User: The target is a YfcL family protein. What site does the nanobody face on it? Here are the sequences.

Target: MLSEYESYLLDKIDSRVEHATDDELFAGGYLQGHITLAIAELEQENNMQLEALRARVEESIKKAIKAGELSPPDQVLVLSTWNDLVNSIN

Starting nanobody: EVQVVESGGGLVQPGGSLRLSCAASGFTFSYIPLYMAWYRQAPGNQHERVAIILINGRTKYPDSVKGRFTISRDNAKNTGYLQMNSLKSEDTAVYYCARGEFDRELGRRYLYWGQGTQVTVSS

This is the structural model for those sequences.
Amino acid sequence: MLSEYESYLLDKIDSRVEHATDDELFAGGYLQGHITLAIAELEQENNMQLEALRARVEESIKKAIKAGELSPPDQVLVLSTWNDLVNSIN
Amino acid sequence: EVQVVESGGGLVQPGGSLRLSCAASGFTFSYIPLYMAWYRQAPGNQHERVAIILINGRTKYPDSVKGRFTISRDNAKNTGYLQMNSLKSEDTAVYYCARGEFDRELGRRYLYWGQGTQVTVSS
């Protein structure tokens, strides 16, 4: 269920906050919006697969980068943080 | 120009309460407030985050202040608060407000700090 993935991911981001560096606080806050958007889109498409969620969030971030968001170091930080989070689901 | 100013510090007896304020100004439409946090630093110690409130409204505290401190914000006033109850001598420190912001137009993040406000808890 996509709602279970969303709850897990947001709880994981929240659980890291107590000891988070400034980089980690930024990445978590930035990713929260992309995760929520991706899940809303996939639910409208009736696509509940984890691999679809992984791809959609990455696509959403890359689209924002092409639109001029994120410095090059922050692009790496955000994408690597996303990979760590989504890979932890397994 | 972004400015962050703390107020509300002072001298208080053990068991007492104080409410700190963090007033912020100078943000443009493109800024997204990712989080606000309170830090403290006592002489001879490294600074410690004692409260954080995230963009989604969730809050976190270390065990040393959990149950005694409450962070909140008023987005309409661009002001954050730290309610400190049941104060102890070990809470004596300079308290700093920090705001993590993201400017969508520039694609850049910013971290803004105030100058600090002294809290002294003494019998």

Model: The site is mostly helical. Target V17, L25, F26 and Y30 offer nonpolar surface, the acidic D11, D14, D22, D23 and D74 offer charge, and a loop contributes G68 to S71. Numbering runs sequentially along each chain, without an antibody scheme. Every structure and binding effect here is a computational prediction, not a measurement.

User: What does the first trial, G107→Y/R109→K, do to the nanobody?

Model: Predicted binding is far weaker. In the starting CDR3, G107 shares a backbone hydrogen bond with target L70, while R109 lies against target F26, hydrogen-bonds to the D22 backbone and forms salt bridges with D23 and D74. The variant cannot be placed reliably, so its contacts are unknown. The start remains the parent sequence, the best design so far, on which each trial is built and against which it is judged.

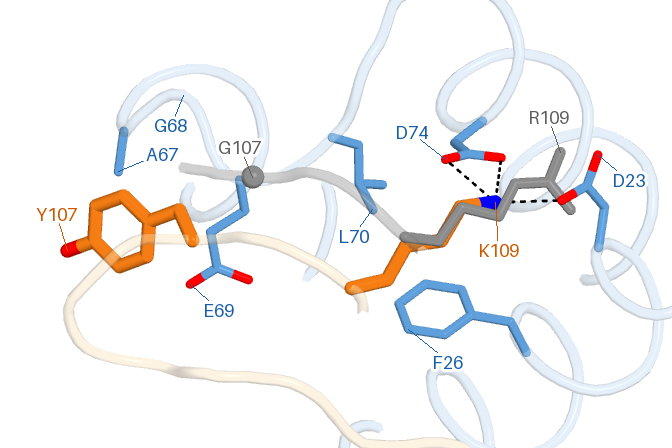
G107→Y/R109→K near target D23, F26, L70 and D74, with old side chains gray, new ones orange and target residues blue. These views use one predicted model apiece and draw its polar contacts as dashes; the description keeps to bonds found in a majority of the models.

User: What about Y61→N/R109→L?

Model: This pair is predicted to diminish binding greatly. Binder Y61, in CDR2, only grazes target E18, whereas R109 is extensively engaged. Leucine cannot form arginine's salt bridges, a plausible cause, but there is no dependable structure to check.

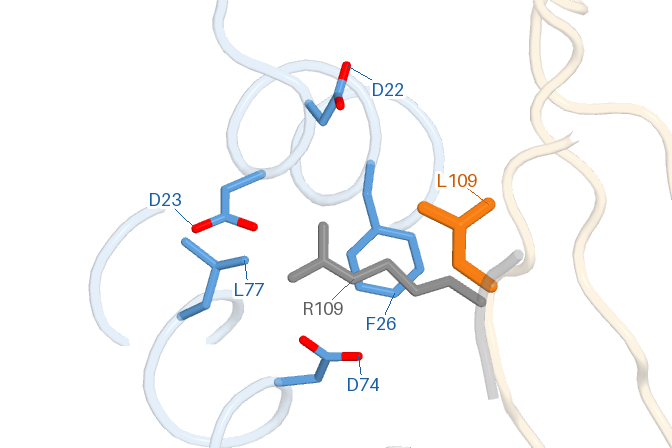
R109→L overlaid on the parent's pose, beside target D22, D23, F26 and D74.

User: And N56→V/R109→A/L111→R?

Model: Predicted affinity is much lower. Valine cannot keep the hydrogen bond from CDR2's N56 to target Q32, alanine removes R109's charge and reach, and arginine replaces a CDR3 leucine that just brushes target D22. The variant's placement is uncertain, and the three effects cannot be separated.

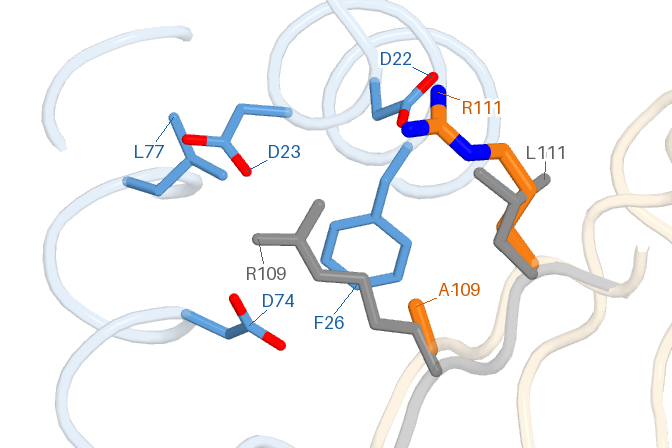
R109→A/L111→R overlaid on the parent's pose, near target D22, D23 and D74.

User: How does F102→H fare?

Model: Predicted binding is about the same, so the parent sequence stays. In CDR3, F102 rests against target F26, Y30, E69 and L70. Histidine gives up L70 but hydrogen-bonds to the E69 backbone, while binder R104 trades its salt bridge with E69 for simple contact. The gains and losses may cancel.

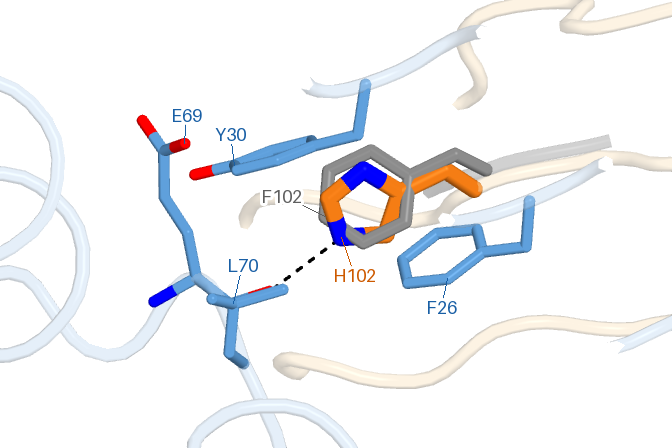
F102→H among target F26, Y30, E69 and L70.

User: What does G107→Y do alone?

Model: The variant is expected to be a far weaker binder. No trustworthy complex emerges, but glycine's backbone bond to target L70 suggests a close approach with little room for a ring. This mutation could account for the first trial by itself, leaving the effect of R109→K unknown.

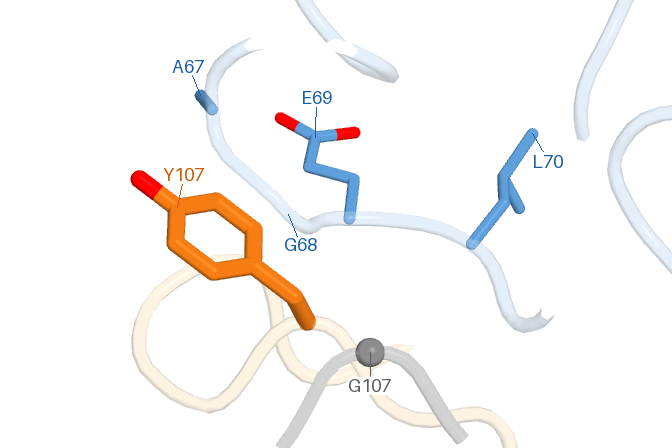
G107→Y beside target A67, G68, E69 and L70.

User: What happens with Y35→L/R109→N?

Model: Predicted affinity is again far lower. The pair replaces a CDR1 ring lying against target L25 and removes the charge facing target D23 and D74. The new contacts cannot be modelled with confidence. Every R109 replacement so far fares badly, though always alongside other mutations.

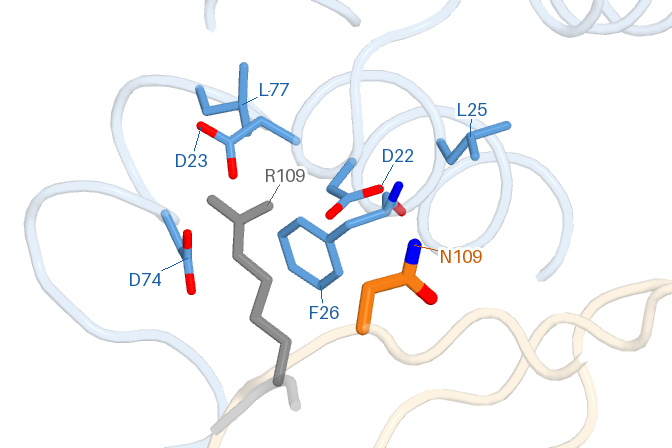
R109→N near target D22, D23, F26 and D74.

User: And L54→W/R58→K/F102→H?

Model: Predicted binding is far stronger, and this becomes the parent sequence. In CDR2, L54 touches only target V17. Tryptophan spreads across target I13, L25, G28, G29 and Q32 and hydrogen-bonds to D14. Helical glycines leave exposed surface that a broad ring can plausibly cover. Binder K58 loses arginine's salt bridges to target D11 and D14 and merely skims L10, while H102 again bonds to the target E69 backbone. Tryptophan looks like the main contributor, but this trial does not isolate it.

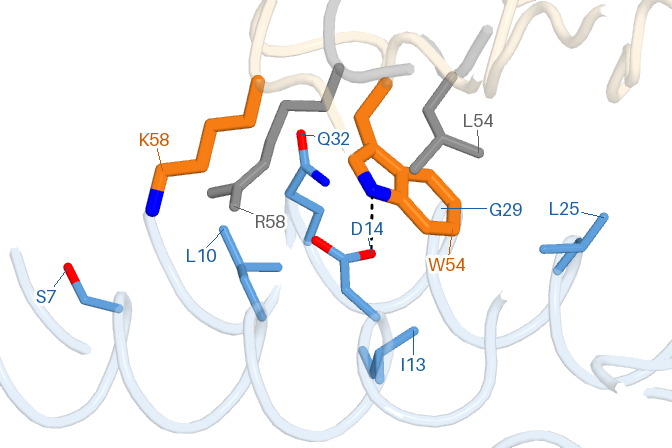
L54→W/R58→K with target L10, I13, D14, L25, G29 and Q32.

User: What about K60→T/G100→L?

Model: Together they are predicted to boost binding, and both enter the parent sequence. In CDR2, K60 lies against target D14 and V17, whereas the shorter threonine hydrogen-bonds to D14. In CDR3, leucine reaches target F26, where glycine has no lasting contact. Binder I52 and P62 also pick up contacts with target L25 and E18, respectively. Covering more nonpolar surface may help, though either mutation could be responsible.

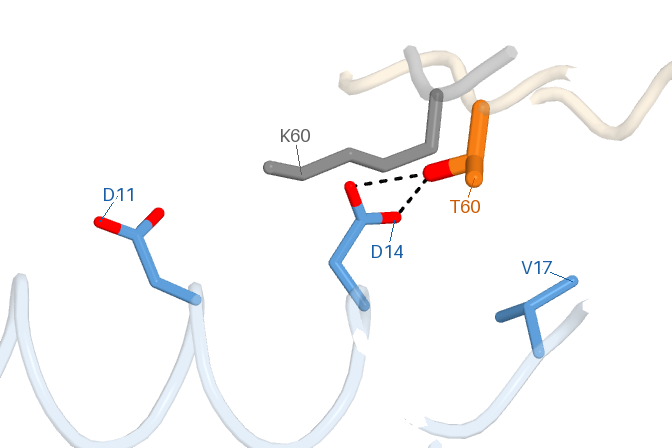
K60→T near target D11, D14 and V17.

User: How does T60→I compare?

Model: Predicted affinity is higher, so isoleucine is carried forward. It gives up threonine's hydrogen bond and settles against target D14 and V17, while binder I52 loses its V17 contact. Hydrophobic contact with that valine appears to be worth more here than a polar bond for which water can compete.

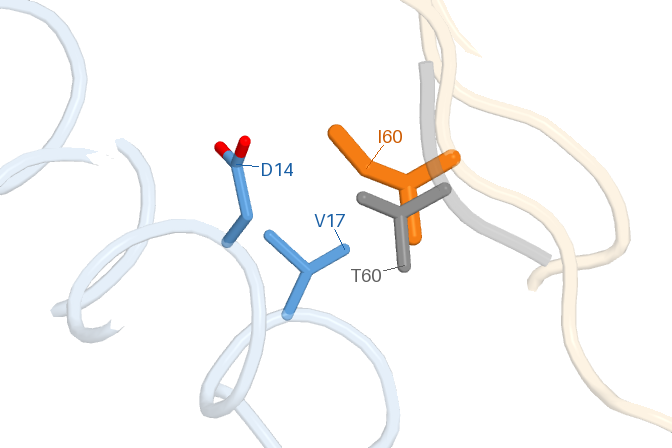
T60→I beside target D14 and V17.

User: What does H102→I/R104→N/L111→H do?

Model: It is predicted to diminish binding sharply and is not kept. Within CDR3, I102 still meets target F26 and Y30 but cannot make histidine's bond to the E69 backbone. N104 touches target E69 as arginine does, and H111, like leucine, hardly reaches target D22. Phenylalanine does about as well as histidine at 102 without that bond, so losing the flat ring may matter more. The other mutations could also contribute.

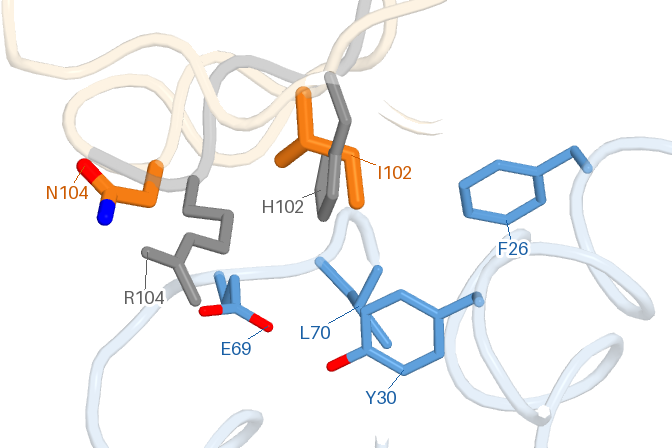
H102→I/R104→N near target F26, Y30, E69 and L70.

User: And W54→R?

Model: Predicted binding is much weaker. In the current parent, W54 hydrogen-bonds to target D14 and covers V17, L25, G29 and Q32. Arginine forms a salt bridge with D14 and keeps V17 but leaves the rest, and binder N56 loses its bond to target Q32. A charge pair apparently cannot replace the ring's broad coverage.

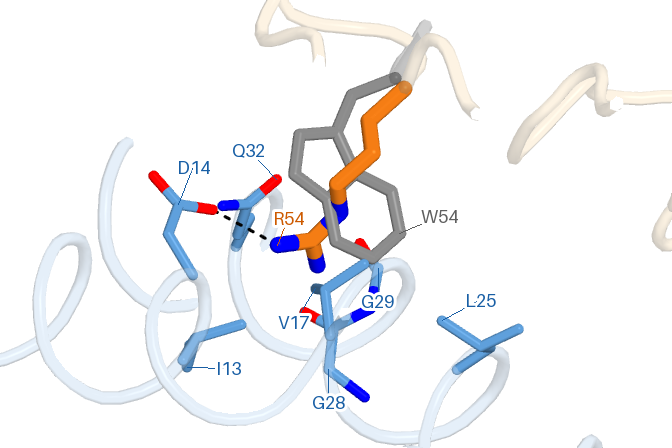
W54→R among target D14, V17, L25, G29 and Q32.

User: What about R104→H?

Model: Predicted affinity is essentially unchanged, and the parent sequence keeps arginine. Either side chain leans on target E69, suggesting that a full positive charge is unnecessary here. Elsewhere, binder K58 exchanges some contact with target D14 for a hydrogen bond to Q32.

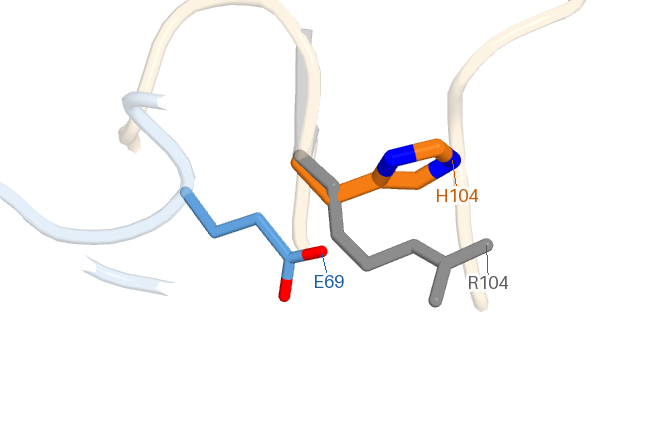
R104→H beside target E69.

User: How does G107→K/L111→H fare?

Model: This is expected to be a much weaker binder. The parent's G107 now makes backbone hydrogen bonds with target G68 and S71. Lysine loses them and instead presses against G68, E69 and L70, although binder R104 gains a salt bridge to E69. Position 111 stays at the fringe of target D22, so disrupted backbone pairing is the likelier cause.

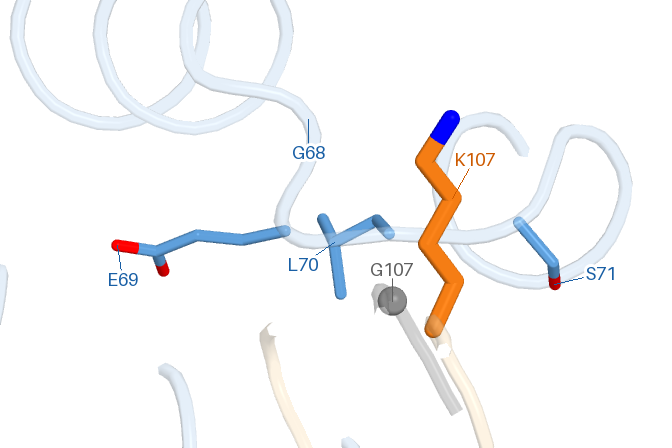
G107→K next to target G68, E69, L70 and S71.

User: What happens with I60→R?

Model: Predicted affinity is far lower. Arginine retains contact with target D14 and V17, reaches S15, and adds a salt bridge to D14 and a hydrogen bond to its backbone. Those contacts alone do not explain the drop. Binder K58 loses its own salt bridge to D14, so the two positive side chains may be competing.

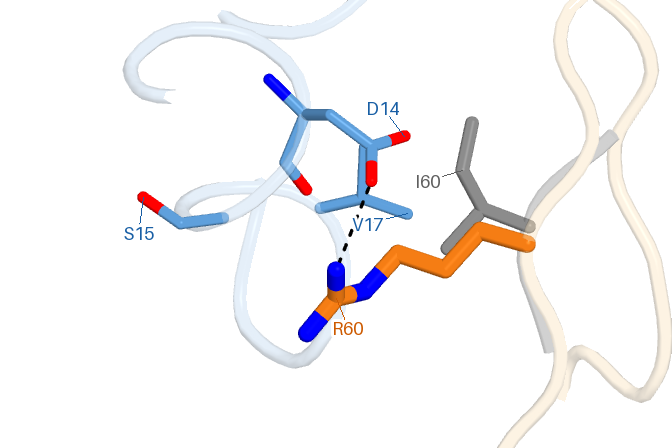
I60→R with target D14, S15 and V17.

User: And I52→V?

Model: Predicted binding is weaker, so isoleucine stays. This CDR2 residue touches target L25, while valine, one carbon smaller, touches V17 instead. Binder I60 already covers V17, so the exchange may sacrifice a useful contact for a redundant one.

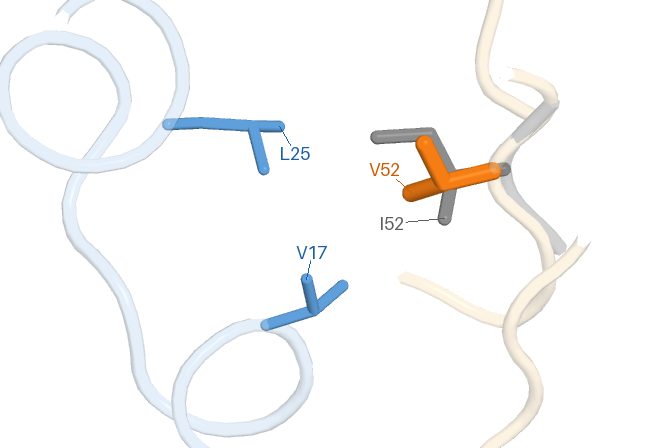
I52→V near target V17 and L25.

User: What does R104→Y do?

Model: It leaves predicted binding about level, and the parent sequence stands. Tyrosine rests on target E69 just as arginine does, and binder H102 gains contact with that glutamate. Position 104 seems to accept quite different large side chains.

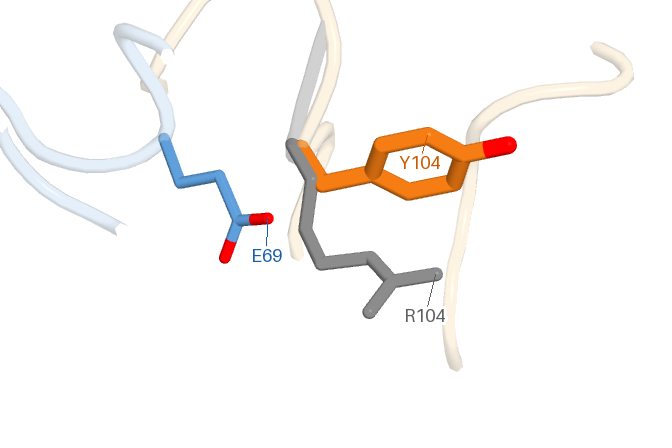
R104→Y beside target E69.

User: What about L100→K/G107→R?

Model: These mutations are predicted to diminish binding substantially. K100 trades leucine's contact with target F26 for a salt bridge to D22. R107 lies along target G68, L70 and S71 and bonds to the G68 backbone, but glycine's backbone-to-backbone pairing is gone. The binder's framework R49 also loses its hold on target A20 and L25, and I52 leaves L25. Lost nonpolar contact and a disturbed loop fit may both matter.

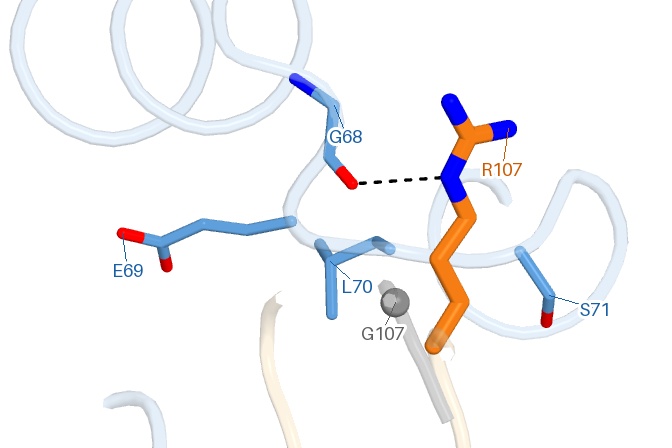
G107→R alongside target G68, E69, L70 and S71.

User: And W54→L/K58→R/I60→K?

Model: Predicted binding is far weaker with these starting residues restored. L54 reaches only target V17, losing tryptophan's wider coverage and its bond to D14. R58 forms salt bridges with target D11 and D14, as K58 does in the current parent, and K60 keeps contact with D14 and V17 while bonding to the D14 backbone. The missing ring is the likeliest cause, though the other mutations may share in it.

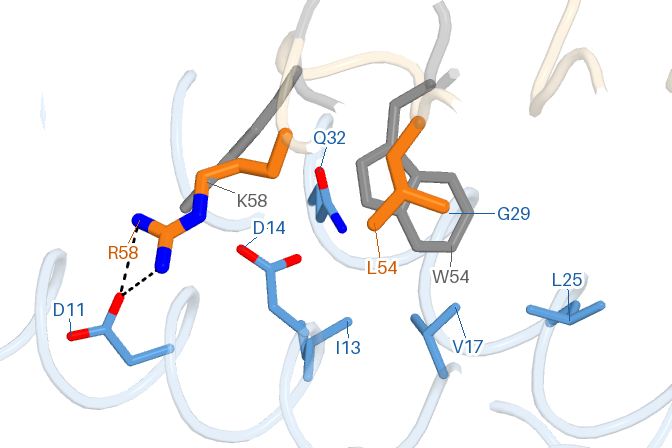
W54→L/K58→R with target D11, D14, V17, L25, G29 and Q32.

User: Which design comes out best overall?

Model: The parent sequence reached with T60→I, which is expected to be a far stronger binder than the start and has a confidently modelled interface. It carries L54→W/R58→K/K60→I/G100→L/F102→H.

Final nanobody: EVQVVESGGGLVQPGGSLRLSCAASGFTFSYIPLYMAWYRQAPGNQHERVAIIWINGKTIYPDSVKGRFTISRDNAKNTGYLQMNSLKSEDTAVYYCARLEHDRELGRRYLYWGQGTQVTVSS

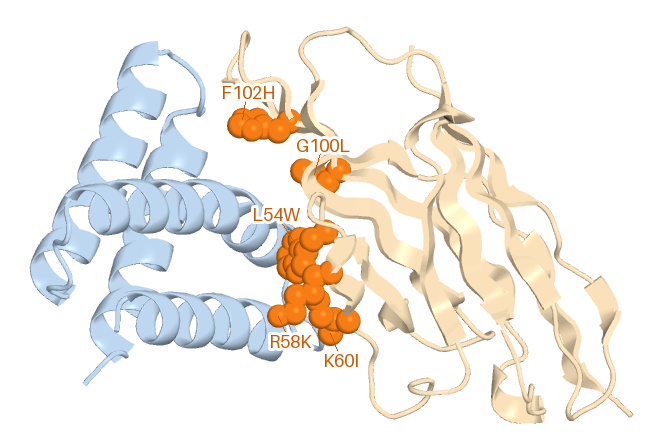
The final complex, with the target pale blue, the binder pale orange and side chains that differ from the start as orange spheres.

User: What does this target want from a binder?

Model: The predictions favor nonpolar coverage of its helices. In CDR2, that means tryptophan at 54 over target V17, L25 and G29, isoleucine at 60 against V17, and isoleucine at 52 against L25. Single mutations support each choice. In CDR3, they favor glycine at 107 for backbone pairing with the target loop. With less direct evidence, they also favor leucine at 100 on target F26, a histidine or phenylalanine ring at 102 against F26 and Y30, and arginine at 109 facing D23 and D74.

Binder L34, Y35, R49, N56 and K58 complete the modelled interface, though none is tested alone, and position 104 tolerates arginine, histidine or tyrosine. The predictions argue against bulk at 107, shortening 52, and arginine at 54 or 60. Although the site is acidic, they favor keeping well-fitted hydrophobic side chains over trading them for new salt bridges.